Nanobody Recognition of a DarT Domain-Containing Protein

The target was a DarT domain-containing protein from Paenibacillus. Its site lay mainly on β-strands that presented a mixture of hydrophobic and polar side chains, bordered by a helix carrying acidic residues.

Target sequence: MSRMEYYVLEHDRRLPANGANLAFPERMLRGYGHAEQQEVIYVKPDNSLTSSSLIEHPILLVSEELRATINKRIPEIAYKSVIVMDLKQQGQFDYAWMDFPEIPCLAPDRTETDNGQVHTIWVDPEALREAAIFQIPYYRSRVLVARVDVAESLLRKSLYGLKIRPIRLTGGEA

The binder was a 114-residue nanobody (VHH) with this starting sequence: DVQLQESGGGLVQAGGSLRLSCAASGSIDSFNTMGWWRQAPGKEREFVARISNWGDTLLADSVKGRFTISIDSAENTLALQMNRLKPEDTAVYYCQASKRRTYWGQGTQVTVSS

Predicted complex (target, then binder):
């Protein structure tokens, strides 16, 4: 009858992008499995970090508050701690690299975007049957997607710098 | 509003030990992360140690093996145990607490004489 609704979780574009300001260790850039259980990364010299709920690139990191909210509903998602240190500005920030389930993008050339923001992605509908929160690899990025019940719980938390917008996941029409 | 107050500073000879404490006006368990920073005269404030409320610690390389950071939930304090002190450790030490905002104590002087 009604289709399950899905939402993209993304960094609020009104805030400065912040991932390029961070010095990621090479082992993290090789993938989740190569990272330590606790990683420390530093803000690059003469840069600053806007402490938002998401760092999207090169690695998708969520703030500790966002991680805790997600794990409260879905405790089985594993994560690795990522301490972000800003030695110049005397700040410290707690992030997590969550091991979100992956759902492939089946037809990247059919992905619909508006002003660089993905709004329709083709996926296998069977993969969505039990999917509450997941990532979709898309070119060099990962699109973080939550089912409506998860997205609503996140909206109630008023998480800083987090934008939540509808996304259409389609696959039965292909 | 959160208030942080450091104590335990003083004058100590090189090789000695000091234990700093930081008391918080609210529950210390409400913060995500607490830490210690220090500032020597004419220098910028530098990181010393941090601990999260779930136990993740990090110490600056210059103090690894000599300093230990801990939280005493019963006393509602953050502590910094400083052993084998060096003249280079002379500084004002500041307590830091973070959740969405960062709060600072007023500092406590540590002077290590040679």
């Amino acid at each position: 009858m009604s289709r399950m609704e899905y939402y993209v979780l993304e960094h609020d574009r009104r805030l400065p992008a912040n991932g390029a300001n961070l010095a990621f260790p090479e082992r993290m850039l090789r993938g989740y499995g190569h990272a330590e259980q606790q990683e420390v990364i530093y803000v690059k010299p003469d840069n600053s970090l806007t402490s938002s709920s998401l760092i999207e690139h090169p690695i998708l990191l969520v703030s500790e508050e966002l991680r805790a909210t997600i794990n409260k509903r879905i405790p089985e998602i594993a994560y690795k701690s990522v301490i972000v240190m800003d030695l110049k500005q005397q700040g410290q920030f707690d992030y997590a690299w969550m091991d979100f389930p992956e759902i492939p993008c089946l037809a990247p050339d059919r992905t619909e975007t508006d002003n660089g923001q993905v709004h329709t992605i083709w996926v296998d509908p069977e993969a969505l049957r039990e999917a509450a929160i997941f990532q979709i690899p898309y070119y060099r990025s990962r699109v973080l997607v939550a089912r409506v019940d998860v997205a609503e719980s996140l909206l109630r938390k008023s998480l800083y710098g987090l934008k939540i917008r509808p996304i259409r996941l389609t696959g039965g029409e292909a | 509003d959160v208030q942080l107050q450091e104590s335990g500073g003083g004058l100590v000879q090189a090789g000695g030990s000091l234990r700093l404490s930081c008391a918080a006006s609210g529950s210390i368990d409400s913060f995500n992360t607490m830490g210690w920073w220090r500032q020597a005269p004419g220098k910028e404030r530098e990181f010393v140690a941090r601990i999260s409320n779930w136990g993740d610690t990090l110490l600056a390389d210059s103090v690894k093996g000599r300093f230990t950071i801990s939280i005493d939930s019963a006393e509602n304090t953050l502590a910094l145990q400083m052993n084998r002190l060096k003249p280079e450790d002379t500084a004002v030490y500041y307590c830091q607490a973070s959740k969405r905002r960062t709060y600072w104590g007023q500092g406590t002087q540590v002077t290590v004489s040679s």

Residues were numbered sequentially along each chain, not by an antibody scheme. All structures and binding changes were computational predictions, and none was checked by experiment. Each mutant was made from, and compared with, the best design up to that point, called the parent sequence.

1. W54G removed a large aromatic side chain from the binder's CDR2, where it had rested against target E64 and D94. The modelled interface was about as good as before, and the parent sequence was kept. Glycine made no lasting contact with the target, which suggested that the tryptophan's packing on these acidic residues contributed little overall.

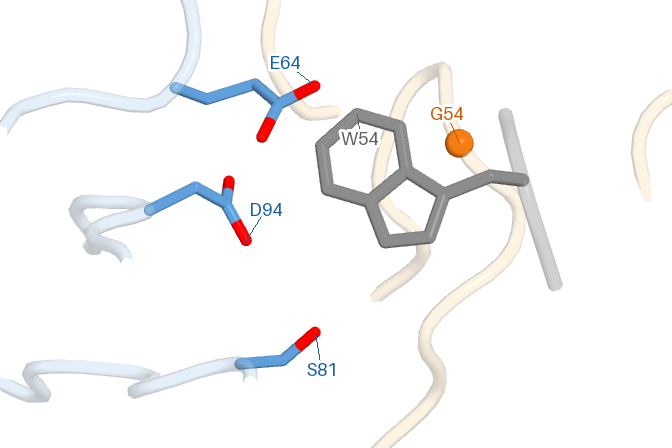
W54G near target E64, S81 and D94, with the old side chain in gray, the new residue in orange and the target residues in blue. The close-ups each come from a single predicted structure, whose polar contacts are dashed; some don't hold up in repeat predictions, and the text doesn't count them.

2. G35R placed arginine at a CDR1 position that had only grazed target Q92. The predicted loss was large, and the substitution was discarded. No reliable binding pose emerged. A long, charged side chain probably could not be accommodated where glycine had needed almost no room.

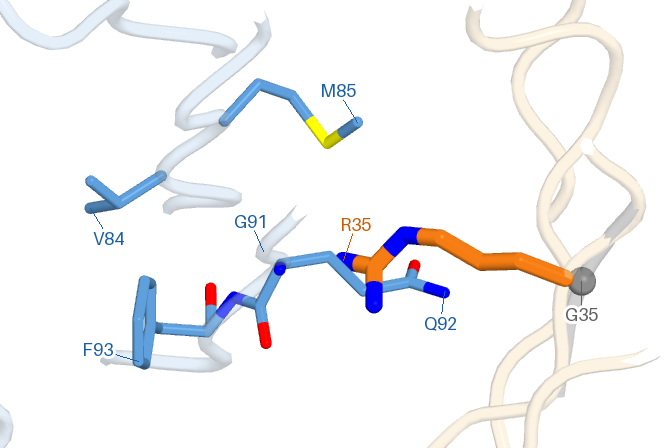
G35R superposed on the parent pose, near target M85, G91, Q92 and F93.

3. D56S shortened and neutralized a CDR2 residue that had hydrogen-bonded to target S81. The modelled interface improved, and this mutant became the parent sequence. Serine bonded to target Q38 instead. Since one hydrogen bond had replaced another, the benefit may have come from removing a negative charge near a site that already carried E64 and D94.

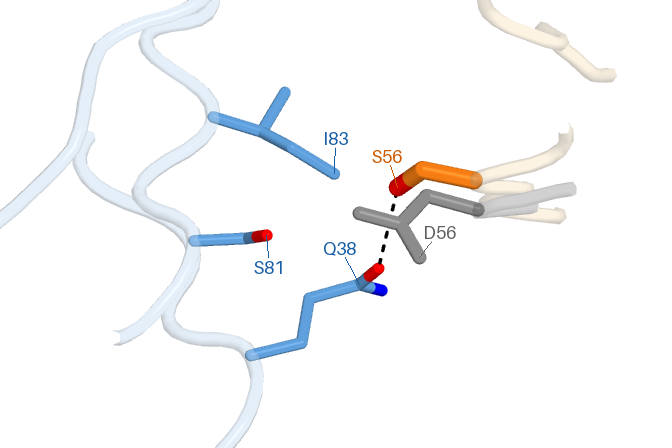
D56S with target Q38, S81 and I83.

4. G35T introduced a small, branched side chain at the CDR1 glycine that lay just within reach of target Q92. The modelled interface deteriorated sharply, and glycine was retained. The mutant could not be placed on the target with confidence. Threonine is uncharged and much smaller than arginine, so tight space or a backbone preference for glycine explained the two results better than charge did.

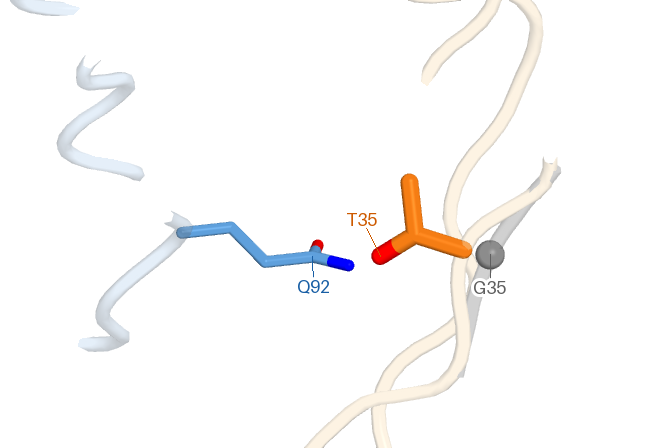
G35T superposed on the parent pose, beside target Q92.

5. R50P replaced a CDR2 arginine that had packed against target I83 and Q92, hydrogen-bonded to Q92 and formed a salt bridge with D94. A large predicted loss followed, leaving the parent sequence unchanged. There was no dependable pose to inspect. Proline offered neither arginine's reach nor its charge, and it may also have distorted the binder's backbone.

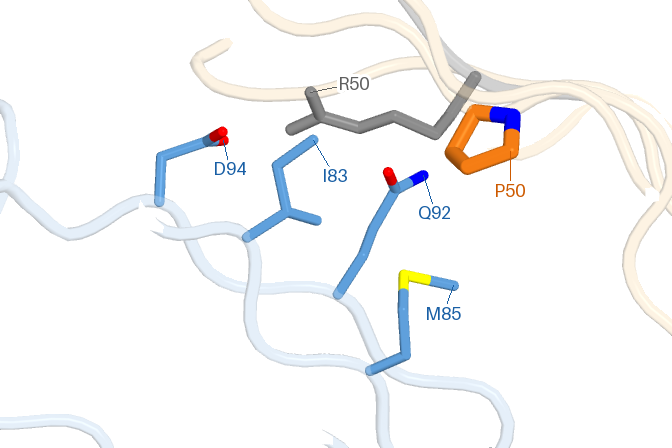
R50P overlaid on the parent pose, with target I83, M85, Q92 and D94.

6. T33N put an amide in CDR1, where threonine had simply leaned on target Q92. The result was a predicted gain, and the substitution joined D56S in the parent sequence. Asparagine kept the packing and added hydrogen bonds to the backbone and side chain of Q92 and to target D94. The backbone of binder M34 also bonded to Q92. An amide can both donate and accept hydrogen bonds, which probably suited this polar stretch of strand.

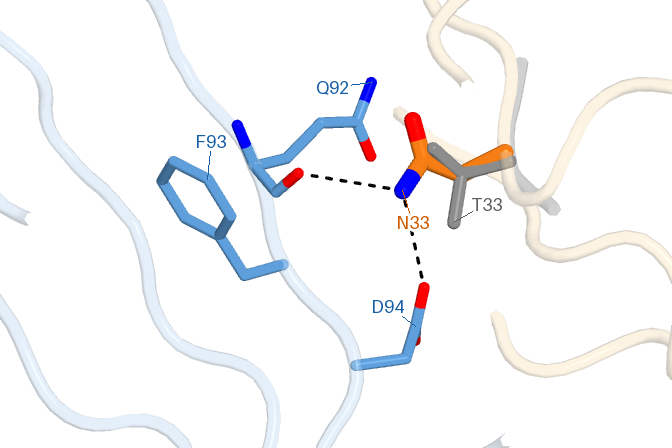
T33N with target Q92, F93 and D94.

7. R50F+W54Y changed two CDR2 residues: the arginine that engaged target I83, Q92 and D94, and the tryptophan that lay against target E64. The modelled interface deteriorated severely, and neither substitution was kept. No convincing complex was obtained. Given the earlier tolerance of W54G, losing the arginine's polar contacts was the likelier cause, although the pair did not separate the effects.

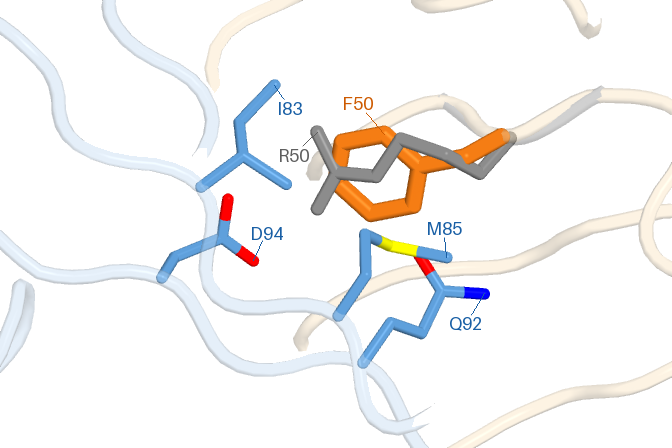
R50F overlaid on the parent pose, with target I83, M85, Q92 and D94.

8. N33W exchanged the CDR1 asparagine, hydrogen-bonded to target Q92 and D94, for an indole. This brought a large predicted loss, so asparagine stayed. The binder's placement became uncertain. Tryptophan could not reproduce the amide's bonding pattern and was probably too bulky for a position that had accepted threonine and asparagine.

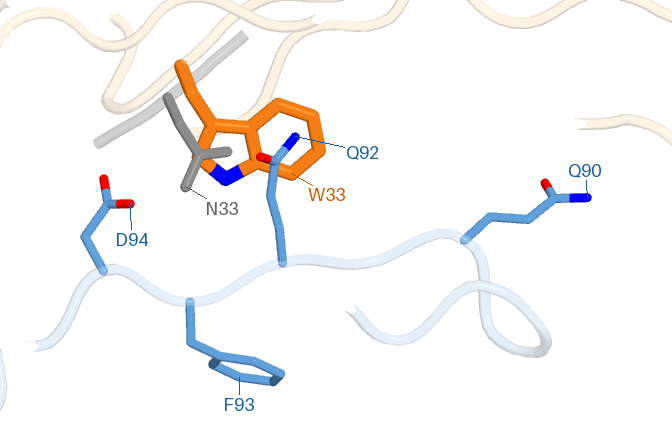
N33W with target Q90, Q92, F93 and D94.

9. G35H+S56L combined a histidine at the CDR1 glycine near target Q92 with a leucine at the CDR2 serine bonded to target Q38. The pair was rejected after a large predicted loss. No trustworthy pose was found. Crowding at position 35 would have agreed with G35R and G35T, but leucine also lacked serine's hydroxyl, and its share of the loss remained unknown.

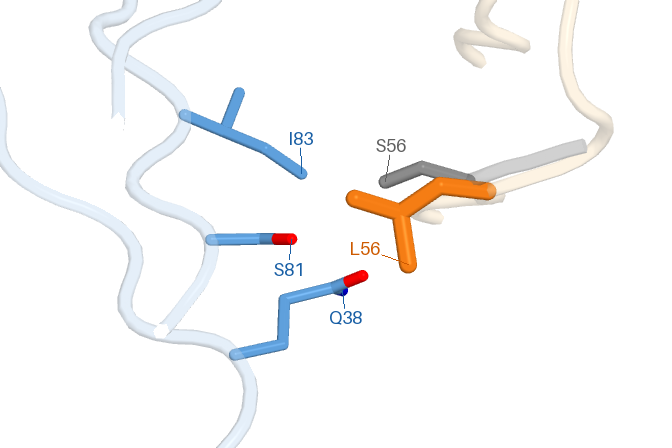
S56L superposed on the parent pose, with target Q38, S81 and I83.

10. S56N+T57Q placed amides at adjacent CDR2 positions that had both hydrogen-bonded to target Q38, the second through its backbone. The modelled interface improved, and both substitutions entered the parent sequence. N56 now bonded to target E64 and S81, while Q57 preserved the backbone bond to Q38. Elsewhere, binder W54 gained packing on target E65, and binder M34 lost its bond to target Q92. Asparagine may have helped by reaching S81, as aspartate once had, without repelling E64, but neither substitution was tested alone.

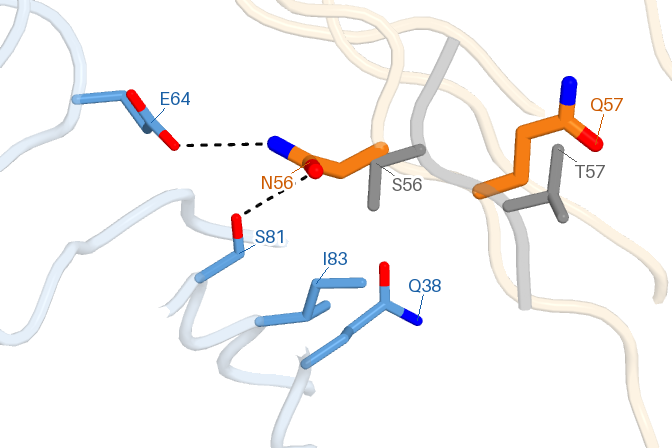
S56N+T57Q with target Q38, E64, S81 and I83.

11. R50Q substituted a shorter, neutral side chain for the CDR2 arginine that lay across target I83 and Q92 and paired with D94. The modelled interface deteriorated greatly, and arginine was retained. With no well-defined pose, the reason could only be inferred: hydrogen-bonding capacity alone apparently did not make up for arginine's length and positive charge.

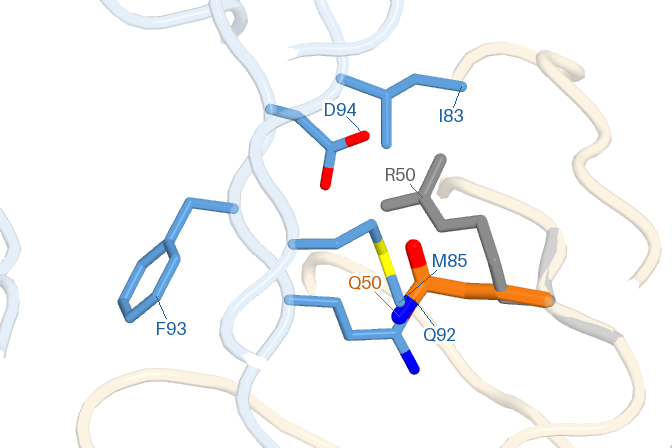
R50Q overlaid on the parent pose, near target I83, Q92 and D94.

12. N33T+W54S returned threonine to the CDR1 position bonded to target Q92 and D94, and removed the CDR2 indole that covered target E64, E65 and D94. There was a predicted loss, and the parent sequence stood. T33 still packed against Q92 but made none of the hydrogen bonds, and S54 only brushed E64. Binder N56 lost its bond to E64, while binder F47 gained contact with target L87. Reversing the gain of mutant 6 was a plausible cause, though W54S may have contributed in this background.

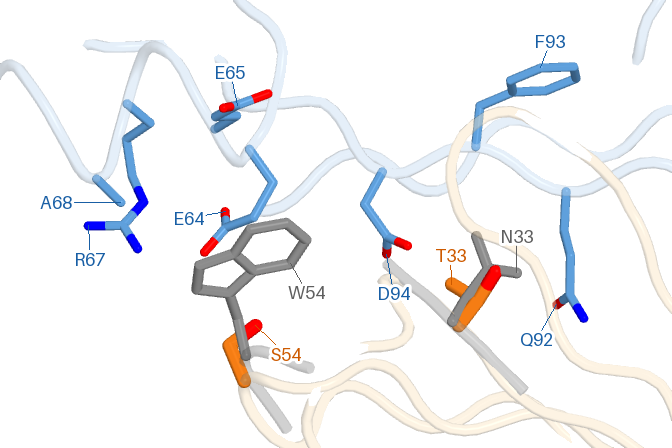
N33T+W54S near target E64, E65, Q92 and D94.

13. R50N set a short amide in place of the CDR2 arginine that contacted target I83, Q92 and D94. The predicted loss was large, and the mutant was set aside. It adopted no reliable orientation on the target. Like glutamine, asparagine could not form the salt bridge, and it was probably too short to preserve the packing.

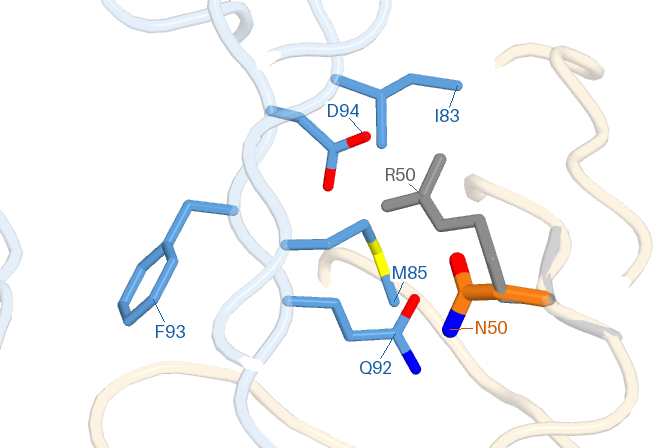
R50N superposed on the parent pose, near target I83, Q92 and D94.

14. S52R added length and positive charge at a CDR2 serine in marginal contact with target D94. The modelled interface deteriorated steeply, and serine was kept. No credible pose supported a new salt bridge. Arginine may have crowded a region where binder N33 and R50 already engaged D94, so that a nearby opposite charge was not enough.

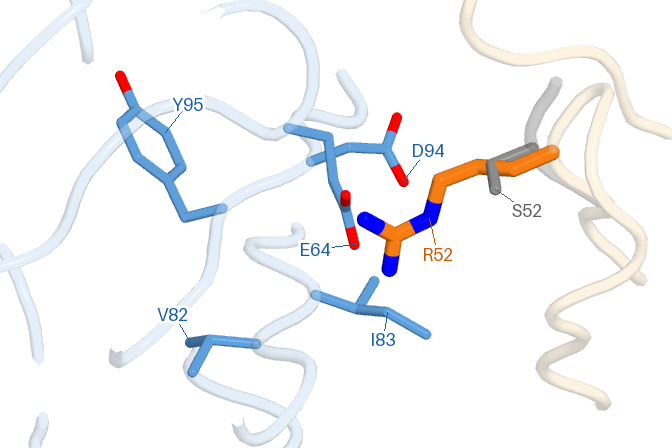
S52R overlaid on the parent pose, near target E64, I83, D94 and Y95.

15. R50Y+L58I replaced the CDR2 arginine that met target I83, Q92 and D94, and shifted the branching of a CDR2 leucine nestled against target V40 and M85. A large predicted loss resulted, and neither substitution was carried forward. The complex could not be modelled with confidence. The other mutants at position 50 pointed to the missing arginine, but the effect of isoleucine was not resolved.

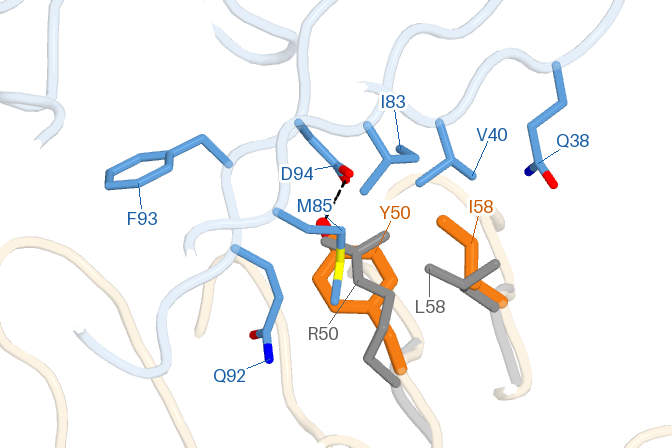
R50Y+L58I superposed on the parent pose, near target V40, I83, M85, Q92 and D94.

The best design of the series was mutant 10, which differed from the start by T33N+D56N+T57Q. It showed a large predicted gain over the starting design, and its interface was modelled with confidence.

Final sequence: DVQLQESGGGLVQAGGSLRLSCAASGSIDSFNNMGWWRQAPGKEREFVARISNWGNQLLADSVKGRFTISIDSAENTLALQMNRLKPEDTAVYYCQASKRRTYWGQGTQVTVSS

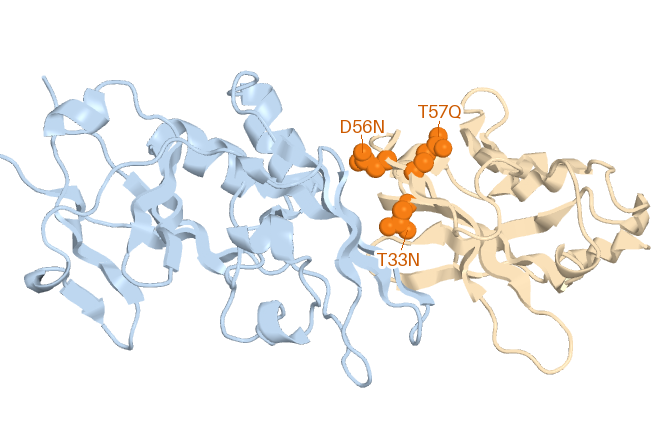
The final complex, with the target in pale blue, the binder in pale orange and the side chains that differ from the start as orange spheres.

In the final model, binder framework residues W37, R45 and W104 packed against target Q90, with W37 also reaching L87. Binder F47 and L58 met target M85, and L58 also met V40. In CDR3, Q96 hydrogen-bonded to target Q92 and the Q90 backbone, and R100 lay against target Y160. None of these binder positions was varied alone, so their preferences remained untested.

The predictions favored a binder that matched target Q92 and D94 with specific polar partners: arginine at position 50 for packing, hydrogen bonding and a salt bridge, and asparagine at 33 for compact hydrogen bonds. At 56 they favored a neutral polar residue over aspartate, with the best result from asparagine alongside glutamine at 57. Position 54 appeared more permissive, at least in the starting background. They disfavored adding a side chain at G35, placing bulky residues at 33 or 52, and every mutant that gave up R50.